Side-chain substitutions in a minibinder against a Microcystis DUF882 protein

The surface covered by the binder centred on a largely hydrophobic strand of the DUF882 domain-containing protein from Microcystis, together with a neighbouring helix and loops bearing several arginines. All structures were generated by a model, and every effect on binding was predicted from those structures rather than measured.

Target sequence: MRCSPIELAQIREEWGSAIVVTSWYRPPEVNRAVGGSSNSQHLYGRAVDIRPVNLATLFKFQAWLDKHWFGALGYGARRGFVHLDTRNGKGWRSGGEKGTRWNY

Starting 68-residue minibinder: MSKLQRVLLEFVKNSPNLSPKDKKQMIRMIERGEKIIPVEMEGYFDESTGKISEETLKIFLKKFLENQ

In silico complex, binder last:
């Protein structure tokens, strides 16, 4: 089952200022082993690391995402980014319980 | 300057949704070789590698400019 996209276009529109992807290759579960067939367990959803172009707003951006993002979120602002992914099948304004949060 | 950088600079310079301040900052980031892509381009990535080909970027840019 493929999870929803991260809704980056909606996030960009609602934020109102430029946002860039700083890391986009983080497959939720990379299974390169030929003999290690897991049925659908390798299909988390999409993952990105993003930041505003204006770094002065990075912590505000992180807090804003945290409020409205119901997928997994990594608090990466001290390192210059925020991590988002849809590993729990939820995303932007999905509602319900928010996904996991962690610090770097 | 790489061909990828040229395509990214063309996108940034022609984007109607970037303030002049954001354009200036993004151009600087691209010119100094930072590995960044505007979120508008995310859907053109090779999902298995997280990379985007220059050919795919050119297709995106053509479609983007046609919608101006």
């Amino acid at each position: 089952m493929r999870c929803s996209p991260i809704e980056l276009a909606q996030i960009r529109e609602e934020w109102g200022s430029a946002i860039v992807v700083t890391s986009w290759y983080r497959p939720p579960e990379v299974n390169r082993a030929v003999g290690g067939s897991s049925n659908s367990q390798h299909l988390y959803g999409r993952a990105v690391d993003i930041r505003p172009v204006n770094l002065a707003t990075l912590f505000k951006f992180q807090a804003w995402l945290d409020k409205h993002w119901f997928g997994a979120l990594g608090y990466g602002a001290r390192r210059g980014f925020v991590h988002l992914d849809t590993r729990n099948g939820k995303g932007w304004r999905s509602g319900g319980e928010k996904g996991t949060r962690w610090n770097y | 300057m790489s061909k990828l950088q040229r395509v990214l600079l063309e996108f940034v310079k022609n984007s109607p949704n970037l303030s002049p301040k954001d354009k200036k900052q993004m151009i600087r980031m691209i010119e100094r070789g930072e590995k960044i892509i505007p979120v508008e381009m995310e859907g053109y990535f090779d999902e298995s590698t997280g990379k985007i080909s220059e050919e795919t970027l050119k297709i995106f840019l053509k479609k983007f400019l046609e919608n101006q």

In the starting design, binder Val39 and Ile37 formed backbone hydrogen bonds with target Ile19 and Val21, respectively. The binder's second helix lay against target Ala18 and Val53, and its third against target Leu8 and Arg12. Each variant was made from, and compared with, the best design so far, termed the incumbent.

Substituting binder Met29 to Glu was predicted to improve binding. On the second helix, methionine had only grazed target Val20, Arg51 and Val53. Glutamate formed a salt bridge with Arg51, plausibly turning a marginal contact into a useful charge pair, and binder Asp22 gained contact with target Val53. This variant became the incumbent.

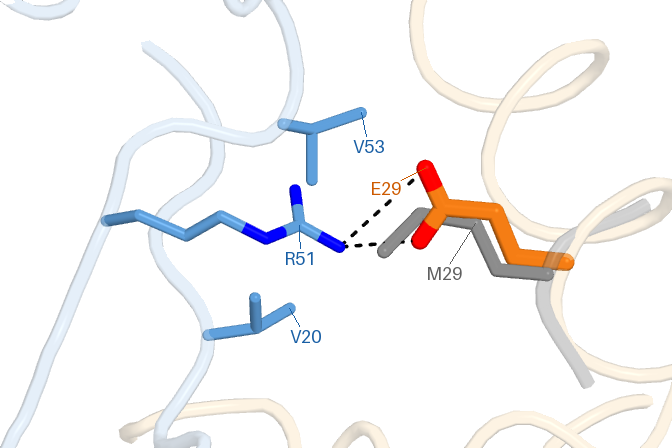
Binder Met29 to Glu, with the old side chain gray, the new one orange, and target Val20, Arg51 and Val53 blue. Dashes in these pictures mark polar contacts in a single prediction; the text counts only contacts that most of the models share.

With binder Asn17 to Thr and Glu42 to Met together, predicted affinity rose greatly. Loop residue 17 kept its backbone hydrogen bond to target Arg12. On the third helix, Glu42 had rested against target Leu8, whereas methionine also reached Val21 and Trp24, a nonpolar patch suited to its flexible, uncharged side chain. Binder Gly50 also regained a backbone hydrogen bond to target Trp24 seen in the starting design. The wider packing offered a likely explanation, although neither substitution was tested alone. Both were carried forward.

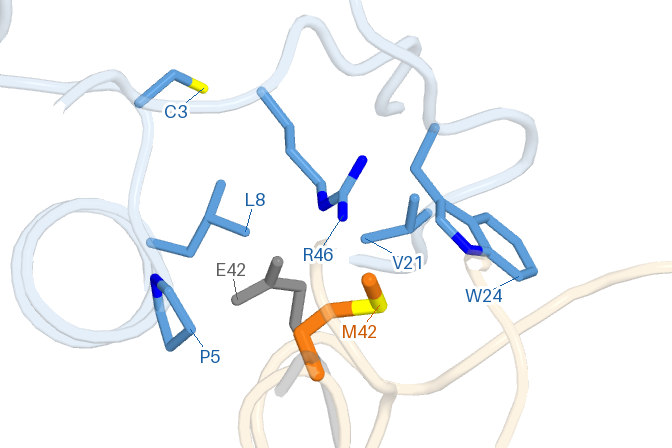
Binder Glu42 to Met, with target Leu8, Val21 and Trp24.

Binder Glu29 to Phe ranked far lower. The ring merely brushed target Arg51 and Val53, and binder Glu34 took over the salt bridge to Arg51, apparently without compensating. Binder Glu47 no longer lay against target Arg46, and the Gly50 hydrogen bond disappeared. The incumbent was retained.

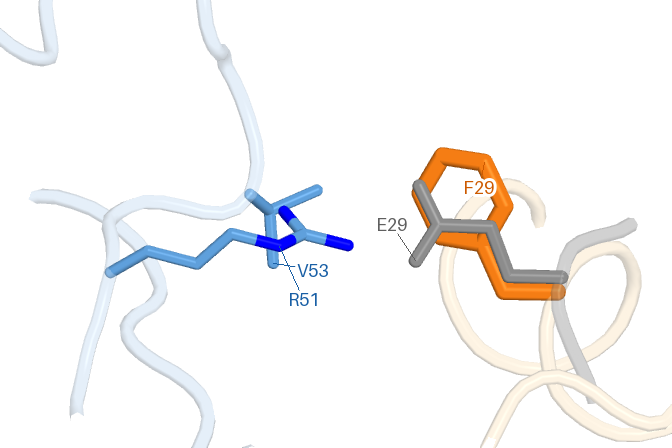
Binder Glu29 to Phe, with target Arg51 and Val53.

The modelled interaction became much weaker with binder Glu47 to Asp. In the loop after the third helix, Glu47 had leaned on target Arg46 and hydrogen-bonded to it through its backbone. Aspartate did neither, making only faint contact with target Ser40 and Tyr44. Since it kept the charge but was one carbon shorter, reach seemed to matter.

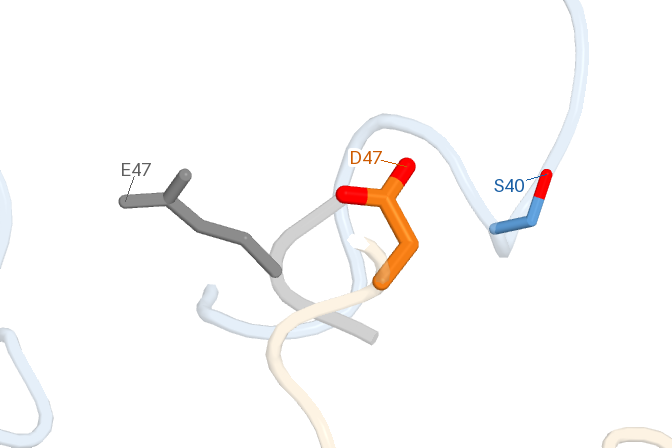
Binder Glu47 to Asp near target Ser40, with the old binder laid onto the new pose.

Binder Asp22 to Gly combined with Glu47 to Pro was predicted to impair binding severely. On the second helix, Asp22 had hydrogen-bonded to the backbone of target Ala18 and contacted Ala18 and Val53; glycine kept just a trace of the Val53 contact. Proline lay against target Arg2 instead of Arg46, and binder Val39 lost contact with target Val20. Either substitution could have been responsible.

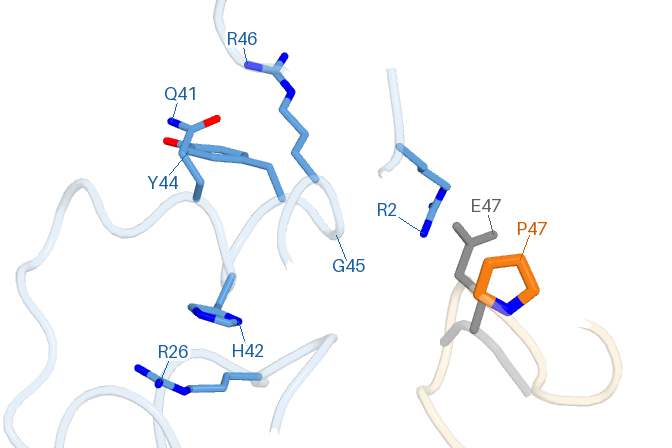
Binder Glu47 to Pro, with target Arg2, Tyr44 and Arg46.

Predicted affinity fell sharply for binder Glu40 to His. This third-helix glutamate had formed a salt bridge with target Arg12. Histidine touched target Ala9 and Arg12 but offered no negative charge, suggesting that packing could not replace the ion pair. Binder Glu47 also lost its packing against target Arg46.

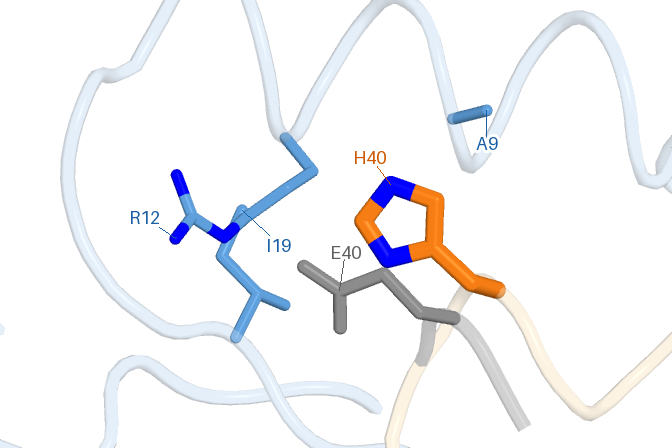
Binder Glu40 to His, with target Ala9 and Arg12.

The variant carrying binder Gly50 to Trp was predicted to bind much more weakly. The indole spread over target Thr22, Ser23 and Trp24, but the loop's backbone hydrogen bond to Trp24 was lost. Glycine may have permitted a close approach or backbone shape that a bulky residue could not.

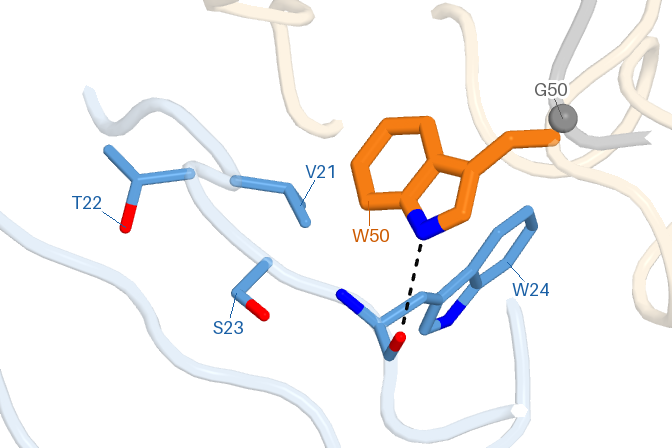
Binder Gly50 to Trp, with target Thr22, Ser23 and Trp24.

Binder Leu18 to Val ranked lower. Both side chains contacted target Ala18 from this loop position, but with valine, binder Asp22 lost its hydrogen bond and packing there, and binder Glu47 its packing on target Arg46. The shorter, branched side chain may have changed how the second helix was seated.

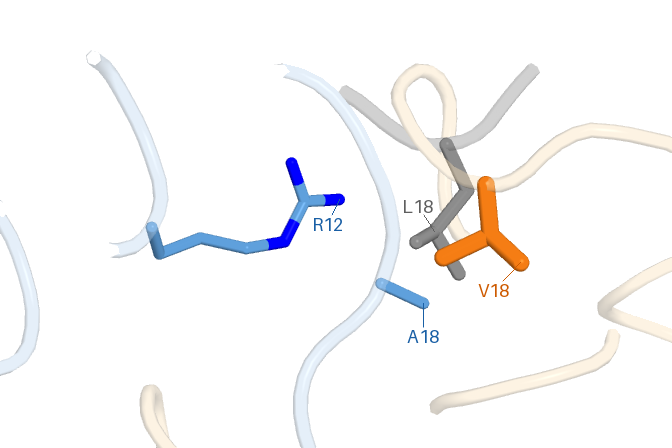
Binder Leu18 to Val, with target Arg12 and Ala18.

Changing binder Ile37 to Met made the modelled interaction far weaker. This loop residue kept its backbone hydrogen bond with target Val21 and its contact with Trp24, and even added packing on Val21. The contacts did not explain the decline, although isoleucine's branching may have helped hold the backbone extended.

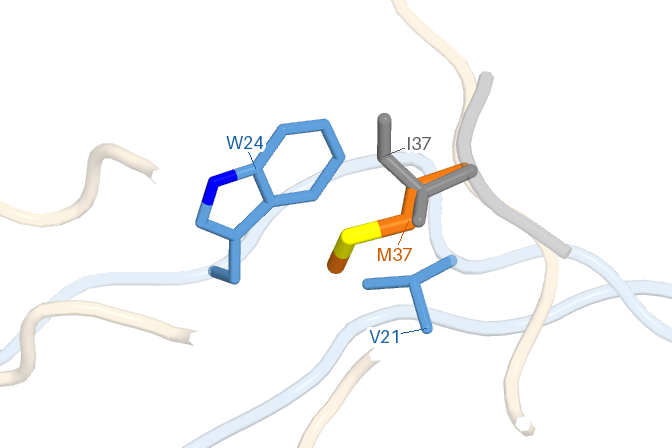
Binder Ile37 to Met, with target Val21 and Trp24.

For binder Glu47 to Val, predicted affinity dropped steeply. Like proline, valine settled against target Arg2 and gave up both interactions with Arg46. This single substitution supported the inference that the site suited a long, acidic side chain.

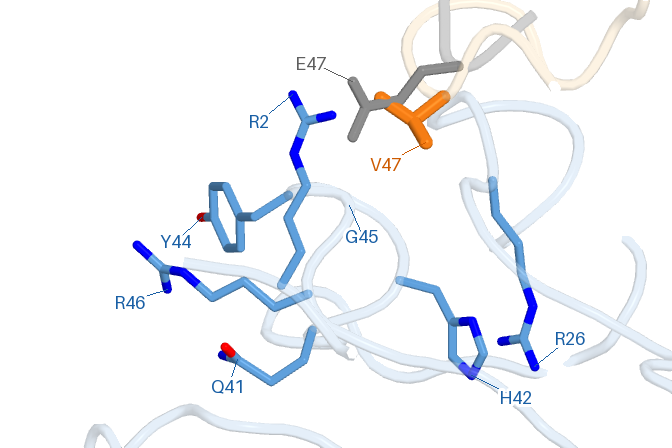
Binder Glu47 to Val, with target Arg2 and Arg46.

Binder Asp46 to Asn was predicted to impair binding. The loop aspartate had been only at the fringe of target Arg46, and asparagine made no lasting target contact. Neighbouring binder Glu47 also lost its packing on that arginine, so Asp46 may have helped indirectly by positioning the loop.

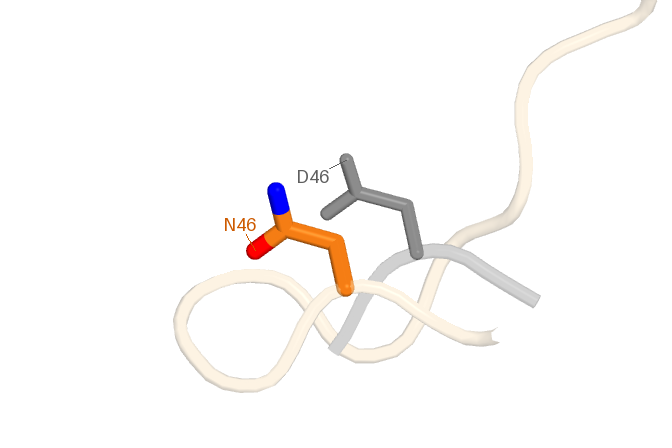
Binder Asp46 to Asn, with no target residue close enough to be drawn.

The pairing of binder Thr17 to Glu and Lys35 to Leu ranked far below the incumbent. Both sat in loops, where the Thr17 backbone had bonded to target Arg12 and Lys35 had skimmed target Val21 and Thr22. The variant could not be placed reliably on the target, so neither its contacts nor the substitution responsible could be identified.

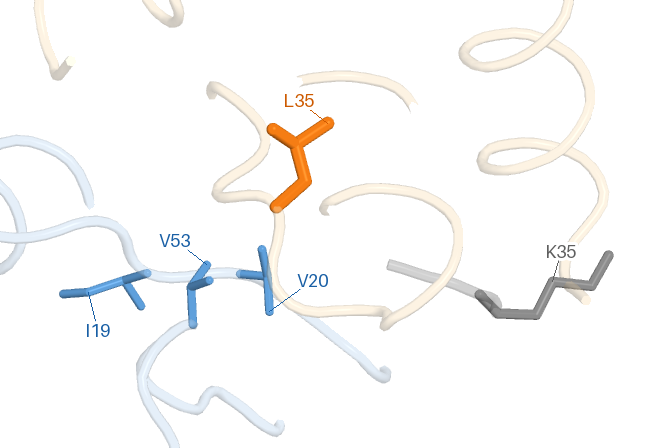
Binder Lys35 to Leu near target Ile19, Val20 and Val53, with the variant laid onto the earlier design's pose.

Binder Pro38 to Ile was predicted to weaken binding greatly. Proline had made little contact with target Ile19 and Val20, yet the variant's binding mode was uncertain. Lying between the two binder residues that paired with the target strand, the rigid proline may have organised their backbone.

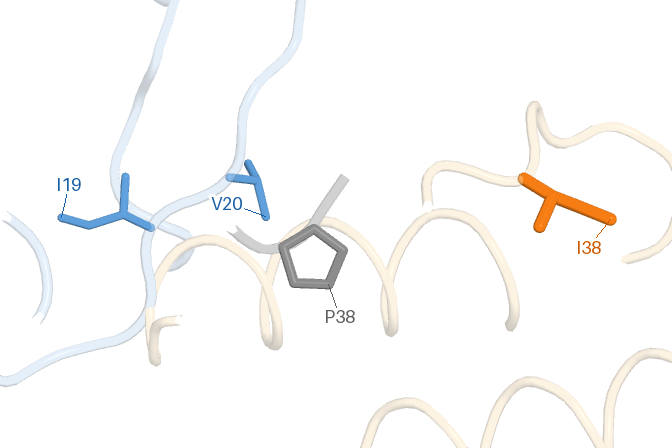
Binder Pro38 to Ile near target Ile19 and Val20, with the variant laid onto the earlier design's pose.

With binder Gly50 to Asp, the modelled interaction was much weaker. Aspartate formed a salt bridge with target Arg26, but the backbone hydrogen bond to target Trp24 vanished, as it had with tryptophan. New side-chain contacts appeared to be a poor exchange for the arrangement glycine allowed.

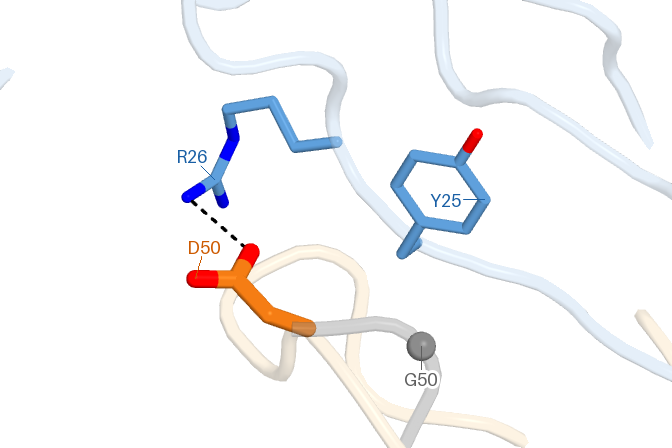
Binder Gly50 to Asp near target Tyr25 and Arg26, with the old binder laid onto the new pose.

A variant with binder Ile37 to Phe and Gly43 to Tyr ranked much lower. Phenylalanine preserved the backbone bond with target Val21 but lost contact with Trp24. On the third helix, tyrosine made no more than glycine's glancing contact with target Pro5. Binder Glu47 also slipped off target Arg46. The result fitted a preference for isoleucine at 37 without isolating it.

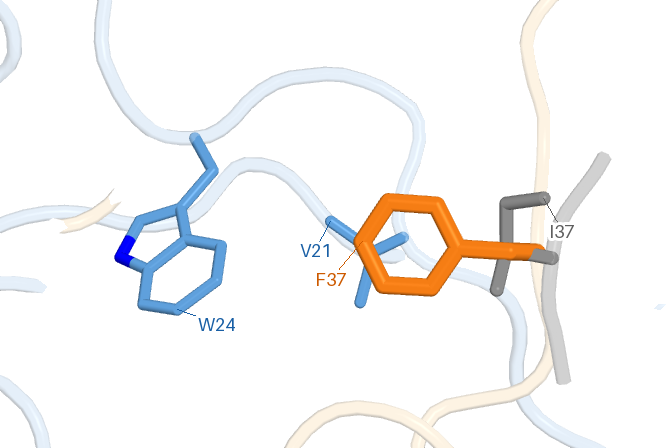
Binder Ile37 to Phe, with target Val21 and Trp24.

Binder Asp22 to Tyr together with Glu47 to Arg brought a large fall in predicted affinity. Tyrosine still touched target Ala18 and Val53, but traded the hydrogen bond to Ala18 for one to target Asn54. Binder Arg47 lost the interactions with target Arg46 and approached target Arg2. Repulsion between like charges was a plausible contributor, although the two effects were not separated.

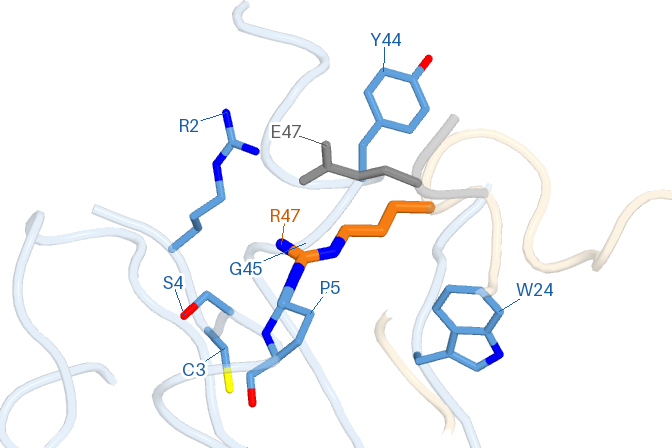
Binder Glu47 to Arg, with target Arg2, Trp24 and Tyr44.

Binder Gly43 to Arg with Asp46 to Glu was predicted to bind more weakly. Residue 43 remained at the edge of target Pro5, Glu46 found no stable partner, and binder Glu47 again lost its packing on target Arg46. Disturbance of the loop would fit both replacements of Asp46, but the added positive charge could also have contributed.

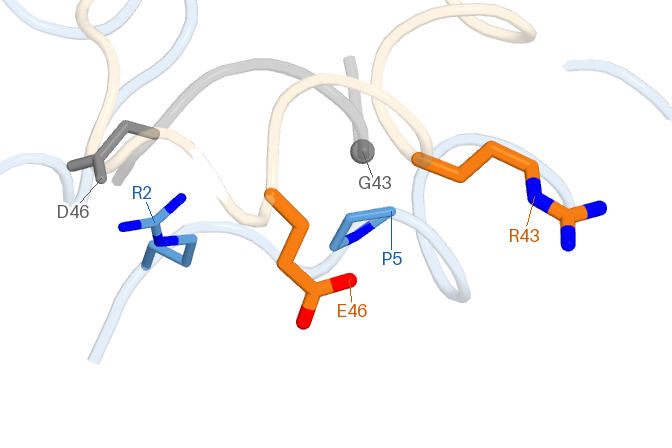
Binder Asp46 to Glu and Gly43 to Arg near target Arg2 and Pro5, with the old binder laid onto the new pose.

Predicted affinity fell with binder Glu29 to Leu. The salt bridge gave way to light contact with target Arg51 and Val53, and binder Glu47 lost its packing on target Arg46. Methionine, phenylalanine and leucine thus all ranked below glutamate, pointing to charge as the useful property at this position.

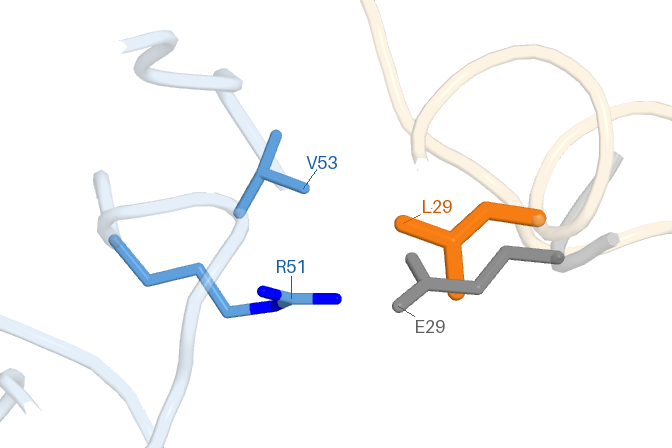
Binder Glu29 to Leu, with target Arg51 and Val53.

The best design overall carried Asn17 to Thr, Met29 to Glu and Glu42 to Met. It ranked far above the starting design, and its interface was modelled with confidence.

Final sequence: MSKLQRVLLEFVKNSPTLSPKDKKQMIREIERGEKIIPVEMMGYFDESTGKISEETLKIFLKKFLENQ

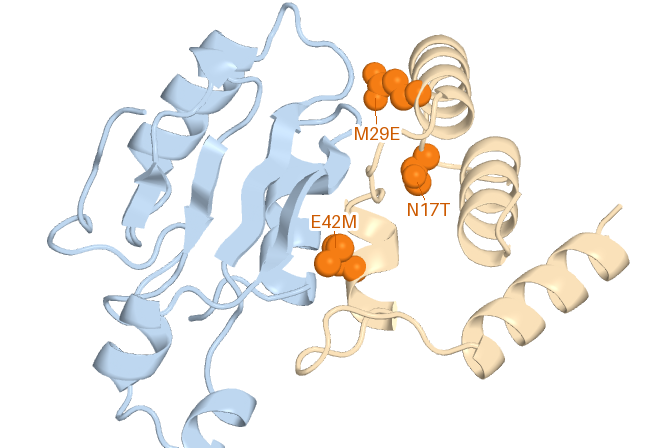
The final complex, with the target pale blue, the binder pale orange and side chains differing from the start shown as orange spheres.

Overall, the predictions favored a nonpolar centre flanked by acidic residues. At the centre, binder Ile37 and Val39 paired with the target strand, supported by Pro38, while Met42 covered target Leu8, Val21 and Trp24 and Phe45 also rested on Trp24. The support for Met42 came jointly with Thr17, and Val39 and Phe45 were never varied. Around this centre, glutamates were favored at binder positions 29, 40 and 47, facing target Arg51, Arg12 and Arg46, with aspartate at 46. Binder Leu18 and Asp22 covered target Ala18, although Asp22 was changed only in combinations, and glycine at 50 preserved the backbone bond to target Trp24.

The predictions disfavored removing the acids that faced arginines, shortening binder Glu47 or Leu18, replacing Ile37 or Pro38, and adding a side chain at 50. Extra contacts did not make up for a lost salt bridge or backbone hydrogen bond in these variants.